User: My target is the general transcription and DNA repair factor IIH subunit TFB5: MVNVHKGVLVECDPAMKQFLLYLDETMALGKKFILKDLDDTHVFILAEVVHTLQERVGELMDQNSFPITQK

My starting design is this nanobody: DVQLVESGGGLVQPGGSLRLSCAASGFIDILYWMGWFRQAPGKEREFIGAITIKTMDLYYAVSEKGRFTISRDNSKNTLYLQMNSLRPEDTAVYYCAAGIRRSGSLFLSRGSSYWGQGTLVTVSS

How does it sit on the target?

Model: The structures and binding effects here are all computed predictions, not measurements. Numbering is sequential along each chain, with no antibody scheme.

Binder Leu58, Tyr60 and Val62, running from CDR2 into the framework, pair backbone to backbone with the target strand from Asn3 to Gly7. Binder Asp57 hydrogen-bonds to target Asn3, while binder Tyr59 lies against target His5, Lys36 and Phe44. In CDR1, Tyr32 and Trp33 meet the target around Leu38. Framework Phe37 and Phe47 cover target Leu9, and CDR3 Arg102 forms a salt bridge with target Asp40.

User: Would the first trial, p.Leu31Ile + p.Arg101Tyr, leave it binding any differently from the start?

Model: Yes, more weakly, by prediction. Neither CDR1 Leu31 nor CDR3 Arg101 has a steady target contact, and the variant cannot be placed reliably, so contacts don't explain the loss.

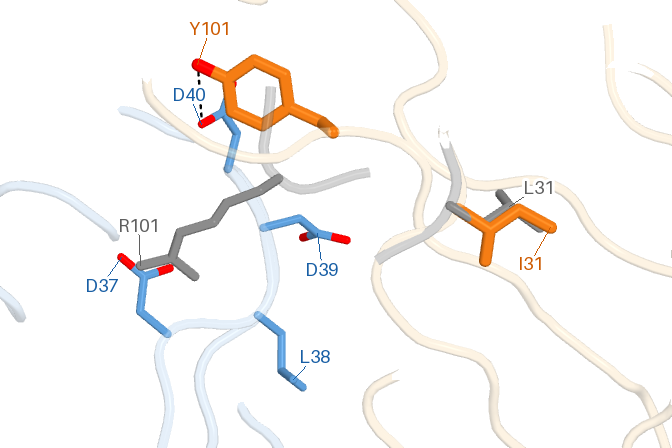
Replacements p.Leu31Ile + p.Arg101Tyr near target Asp37 to Asp40, with old side chains gray, new ones orange and target residues blue. Here and below, any dashes link polar atoms that lie close in one sampled model; the description keeps to bonds found in a majority of the models.

User: Which direction does affinity move with p.Thr52Asp + p.Leu108Arg?

Model: Upward in the prediction, making this the current lead. CDR2 Thr52 only grazes the target, whereas aspartate packs against target Lys36 and forms a salt bridge. In CDR3, Arg108 pairs with target Asp40, where leucine has no steady partner. Both match opposite charges, but neither can take sole credit.

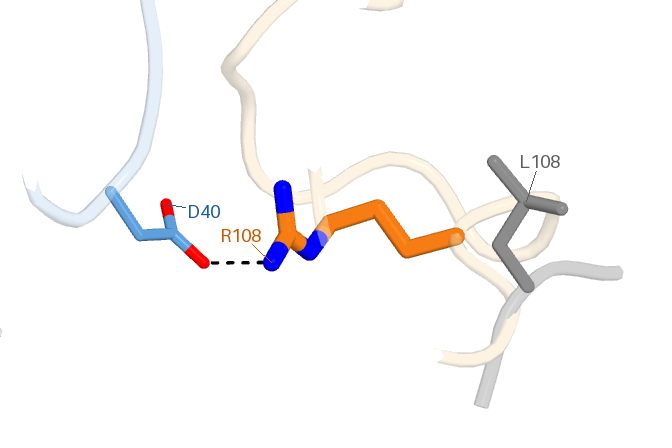
Replacement p.Leu108Arg beside target Asp40.

User: What is the expected affinity change for p.Ser109Gly?

Model: An increase, so it joins the current lead. Unlike serine, this CDR3 glycine brushes target Gln18 and Asp40. Binder Phe47 gains contact with target Lys71, while binder Arg108 loses its salt bridge. Glycine's flexibility may let the loop settle differently.

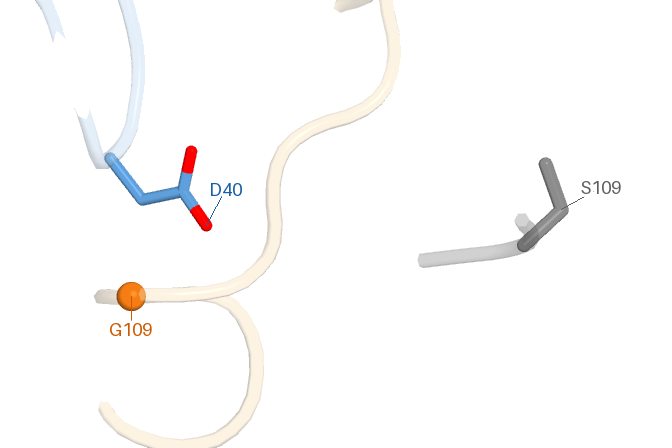
Replacement p.Ser109Gly near target Asp40.

User: Before I put p.Asp57Leu on the order sheet, does it hurt binding?

Model: Yes, predicted binding suffers badly. Binder Asp57 rests against target Asn3 and hydrogen-bonds to its backbone. Leucine's side chain cannot make that bond, which may be why no dependable binding arrangement emerges.

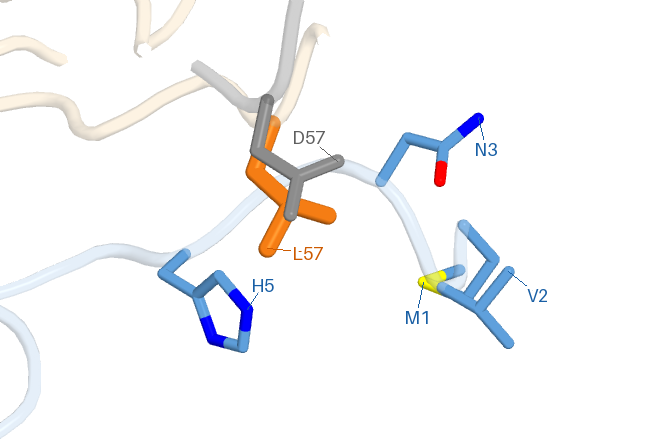
Replacement p.Asp57Leu with target Met1, Val2, Asn3 and His5.

User: Would p.Tyr32Trp + p.Leu58Val bind any differently from the current lead?

Model: Yes, much more weakly, as modelled. Binder Trp32 keeps packing against target Lys36 and adds Leu38, but lacks tyrosine's hydrogen bond to the lysine. The shorter binder Val58 keeps the strand pairing but no longer packs against target Val4. Either loss could matter.

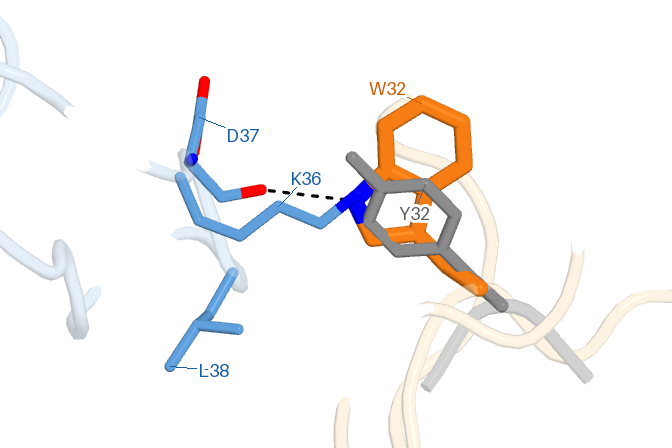
Replacement p.Tyr32Trp beside target Lys36, Asp37 and Leu38.

User: Which way does affinity move with p.Tyr59Thr + p.Arg110Gln?

Model: Sharply downward in the prediction, with no reliable placement. CDR3 Arg110 only skims target Asp40, while binder Tyr59 spans target His5, Lys36 and Phe44. Losing the ring is the likelier cause, though this trial doesn't isolate it.

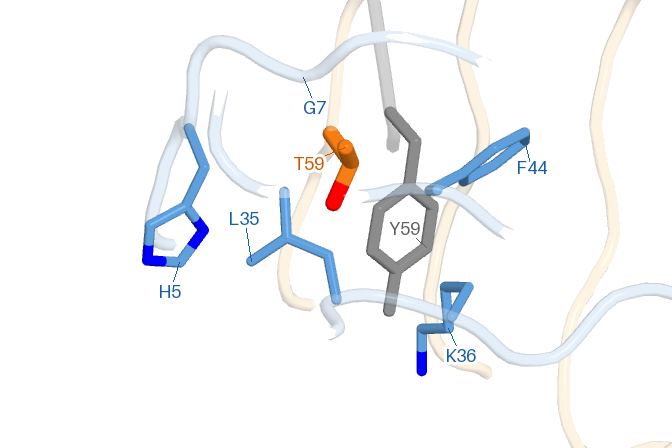
Replacement p.Tyr59Thr among target His5, Lys36 and Phe44.

User: What change should I expect from p.Leu58His + p.Gly109Tyr?

Model: A large decrease in predicted affinity. Binder His58 retains leucine's strand pairing and contact with target Val4, and binder Tyr109, like glycine, touches the target only lightly. The contacts leave this drop unexplained.

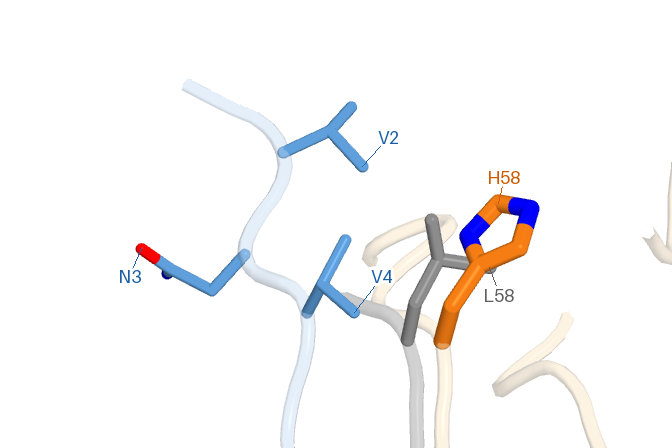
Replacement p.Leu58His along target Val2, Asn3 and Val4.

User: Before I order p.Tyr59Gln, does it hurt binding?

Model: Yes, computed binding suffers severely, and the variant's position is uncertain. This replacement isolates binder Tyr59. Glutamine can hydrogen-bond, but probably cannot replace a broad aromatic face against target His5, Lys36 and Phe44.

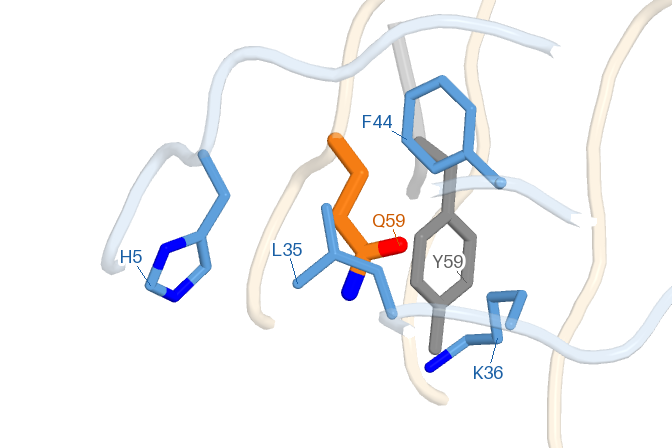
Replacement p.Tyr59Gln with target His5, Leu35, Lys36 and Phe44.

User: Would p.Gly109Asn + p.Gly111Tyr bind any differently?

Model: No, essentially no differently by prediction, so the current lead stays. Binder Asn109 remains marginal to the interface. At binder position 111, a backbone hydrogen bond to target Asp40 gives way to tyrosine packing along target Asp37 to Asp39, possibly an even trade.

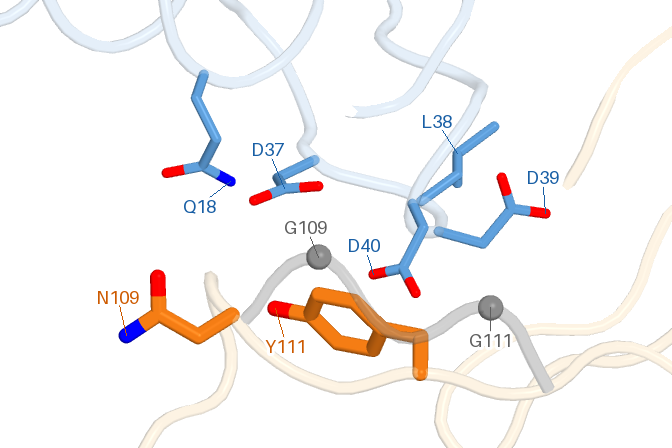
Replacements p.Gly109Asn + p.Gly111Tyr near target Gln18 and Asp37 to Asp40.

User: Which direction does affinity take with p.Met56Tyr?

Model: Predicted affinity stays put, as does the current lead. Either side chain at this CDR2 position merely grazes target Val2, so the ring apparently has little to engage.

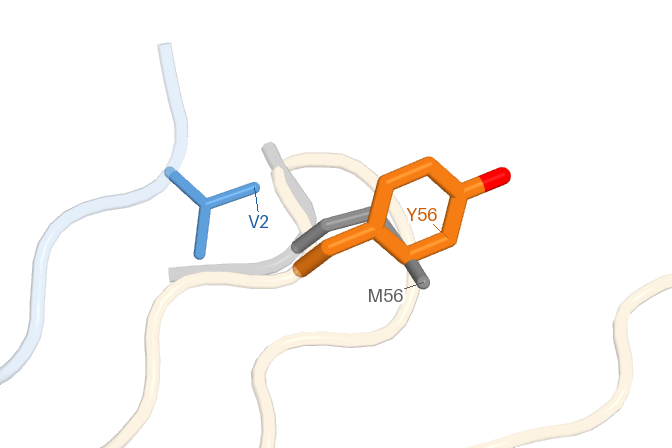
Replacement p.Met56Tyr beside target Val2.

User: What is the expected affinity change for p.Asp52Glu + p.Arg110Asp?

Model: A large predicted decrease. Binder Glu52 keeps the salt bridge to target Lys36 but loses the packing, and binder Tyr32 loses its bond to the target Asp37 backbone. Binder Asp110 gives up arginine's light touch on target Asp40. Glutamate may be too long here, though the replacements aren't separated.

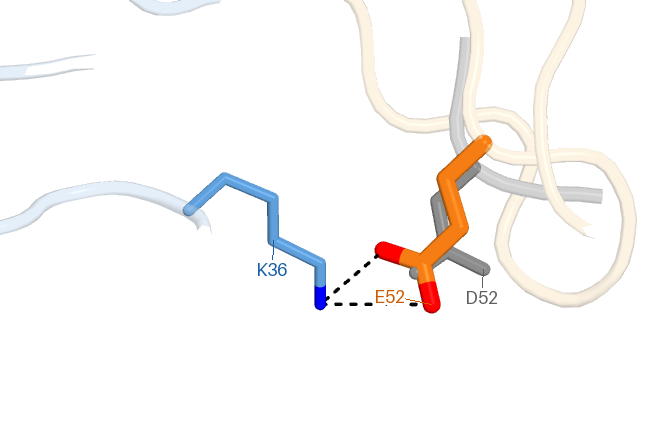
Replacement p.Asp52Glu beside target Lys36.

User: Before p.Gly109Arg + p.Arg110Glu goes on the order sheet, does it hurt binding?

Model: Yes, modelled binding suffers. Binder Arg109 still brushes target Asp40, but binder Glu110 has no lasting contact, and binder Phe47 comes away from target Lys71. That packing arrives with binder Gly109, hinting that it depends on the loop's shape.

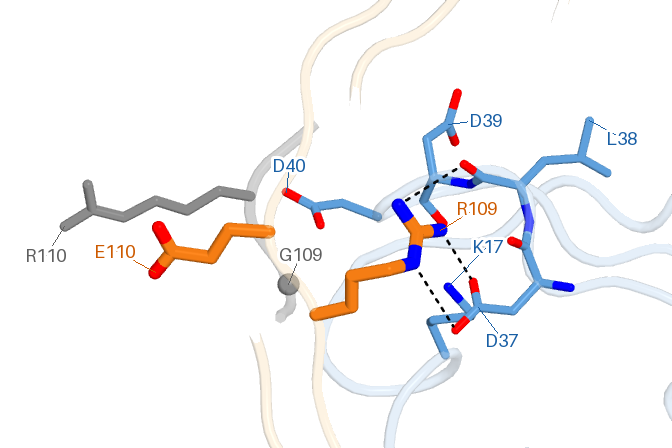
Replacements p.Gly109Arg + p.Arg110Glu near target Lys17 and Asp37 to Asp40.

User: Would p.Tyr59Glu bind any differently from the current lead?

Model: Yes, far more weakly in the prediction, with no trustworthy pose. Glutamate could in principle pair with target Lys36, but charge seems a poor substitute for the ring's packing there and against target His5 and Phe44.

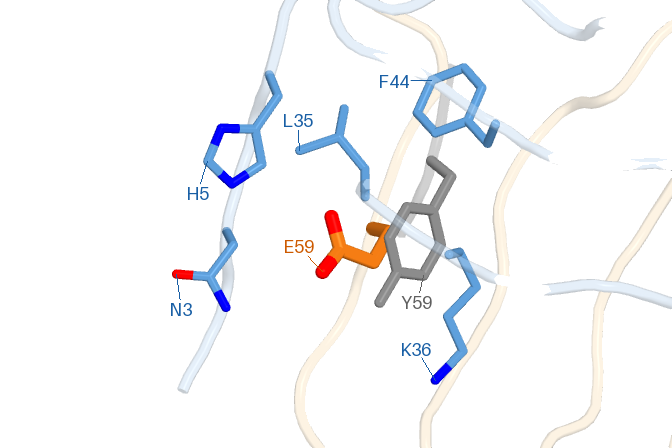
Replacement p.Tyr59Glu among target His5, Lys36 and Phe44.

User: Where does affinity move with p.Leu58Ile + p.Gly109Ala?

Model: Downward, as computed. Binder Ile58 keeps the backbone bonds but, like valine, loses target Val4, suggesting that branching near the backbone fits poorly. Binder Ala109 also loses glycine's faint contacts, so the cause may be shared.

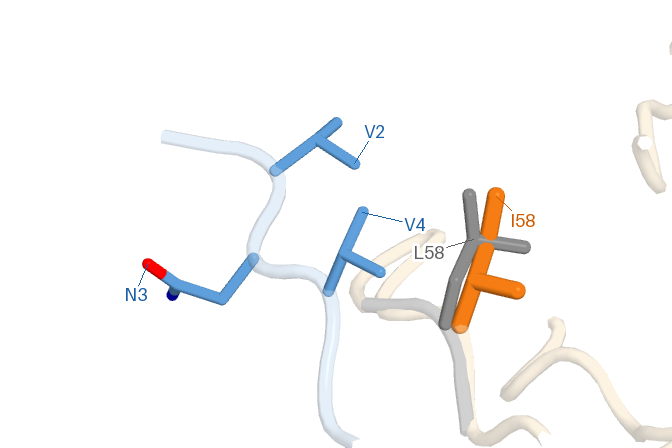
Replacement p.Leu58Ile along target Val2, Asn3 and Val4.

User: What affinity change is expected for p.Phe107Tyr + p.Arg110Glu?

Model: A predicted increase, and both replacements enter the current lead. Neither ring at CDR3 position 107 holds a target contact, and binder Glu110 drops arginine's glancing contact with target Asp40, so the interface offers no explanation. The same glutamate fares worse alongside p.Gly109Arg, which suggests that its companion matters.

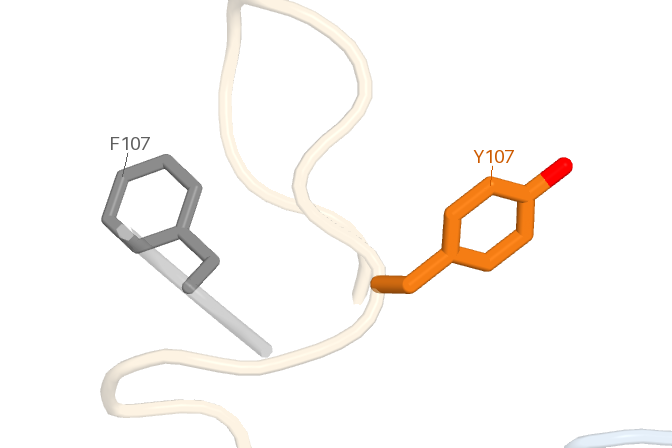
Replacement p.Phe107Tyr, with no target residue close enough to draw.

User: Before I order p.Tyr59His + p.Arg108Tyr, does it hurt binding?

Model: Yes, predicted binding suffers greatly, and the complex is poorly defined. Binder Arg108 now only skims target Leu21 and Asp37. Histidine's smaller, more polar ring may fail to replace binder Tyr59, but either replacement could contribute.

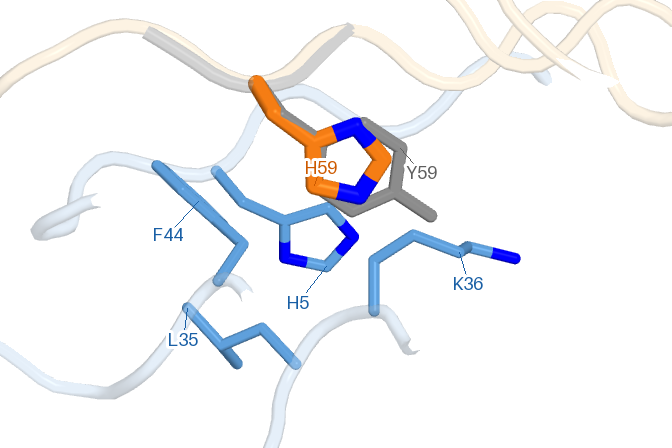
Replacement p.Tyr59His with target His5, Leu35, Lys36 and Phe44.

User: Would p.Tyr59Val leave binding any different?

Model: Yes, much weaker as modelled, again without a reliable placement. Valine is hydrophobic but presumably too short to span target His5, Lys36 and Phe44 as tyrosine does.

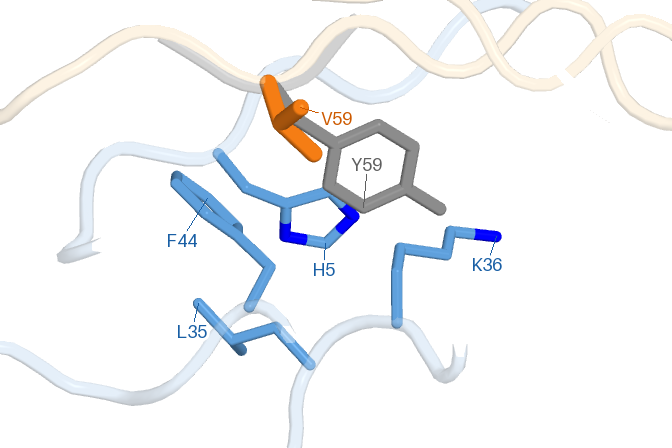
Replacement p.Tyr59Val among target His5, Leu35, Lys36 and Phe44.

User: Which direction does affinity move with p.Asp52Ile + p.Asp57Gly?

Model: Steeply downward, by prediction. Binder Ile52 touches target Lys36 without a salt bridge, and binder Gly57 loses the bond to the target Asn3 backbone. CDR1 also loses Tyr32's packing and its bonds to the target Asp37 and Leu38 backbone, although binder Trp33 gains a bond to target Asp39. Removing both aspartates seems to unsettle their neighbours too.

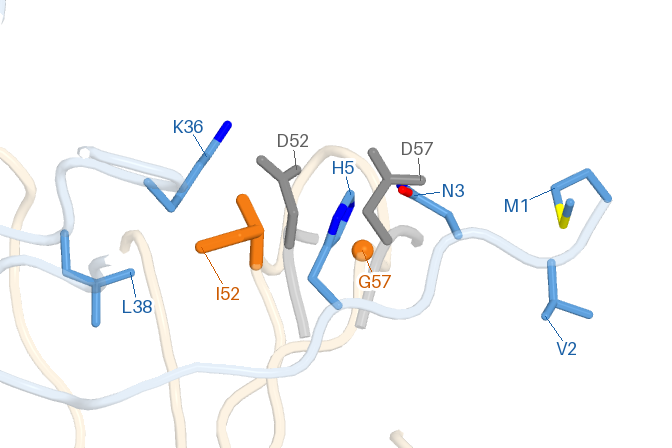
Replacements p.Asp52Ile + p.Asp57Gly near target Asn3, His5, Lys36 and Leu38.

User: What is the expected affinity change for p.Leu31Ile + p.Trp33Asp?

Model: A large computed decrease, with no dependable pose. Binder Trp33 lies against target Leu38 and hydrogen-bonds to its backbone, while binder Leu31 has no steady contact. Trading that large ring for a negative charge near an acidic target stretch plausibly hurts, though it isn't tested alone.

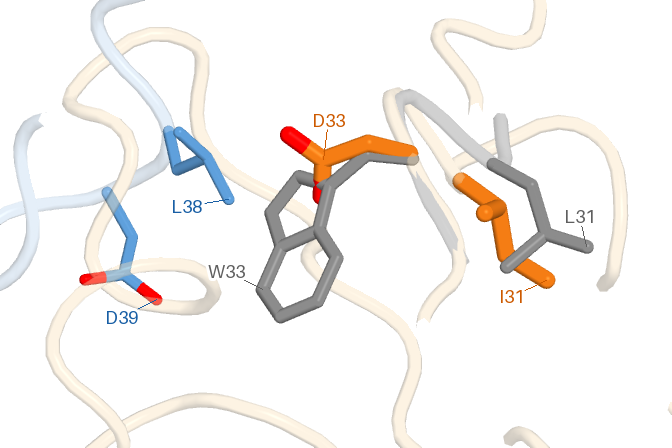
Replacements p.Leu31Ile + p.Trp33Asp beside target Leu38 and Asp39.

User: Which design comes out best overall?

Model: The one carrying p.Thr52Asp + p.Phe107Tyr + p.Leu108Arg + p.Ser109Gly + p.Arg110Glu. It is predicted to bind far better than the start, with a confidently modelled interface.

Its sequence is: DVQLVESGGGLVQPGGSLRLSCAASGFIDILYWMGWFRQAPGKEREFIGAIDIKTMDLYYAVSEKGRFTISRDNSKNTLYLQMNSLRPEDTAVYYCAAGIRRSGSLYRGEGSSYWGQGTLVTVSS

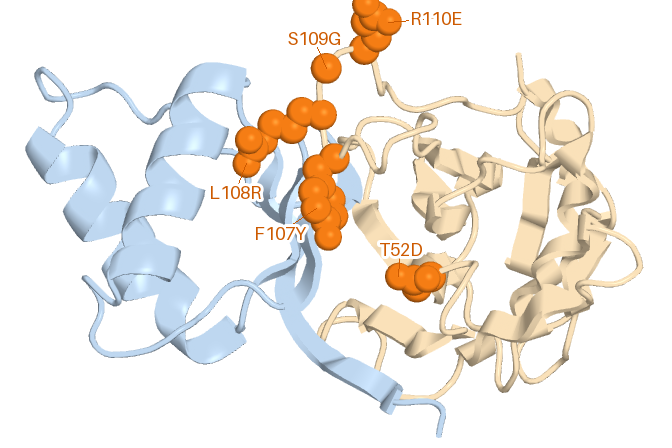
The final complex, with the target pale blue, the binder pale orange and side chains that differ from the start as orange spheres.

User: So what does this target want from a binder?

Model: The predictions favor backbone pairing between binder positions 58, 60 and 62 and the target's first strand. Along that stretch they favor Asp57 for bonding to target Asn3, probably Leu58 for reaching target Val4, and most clearly Tyr59 for covering target His5, Lys36 and Phe44.

They also favor a short acidic side chain at binder position 52, facing target Lys36. The best design keeps binder Tyr32 and Trp33 around target Leu38, and framework Phe37 and Phe47 over target Leu9. Binder Glu44 and Phe47 hold target Lys71, and binder Ser113 bonds to target Asp39. In CDR3, glycine is favored at 109, while Tyr107 with Glu110 helps for reasons the contacts don't reveal.

On the binder, avoid replacing Tyr59 or Asp57, and be wary of lengthening or neutralizing Asp52 or changing Tyr32, Trp33 or Leu58, although the evidence for those four comes only from paired replacements.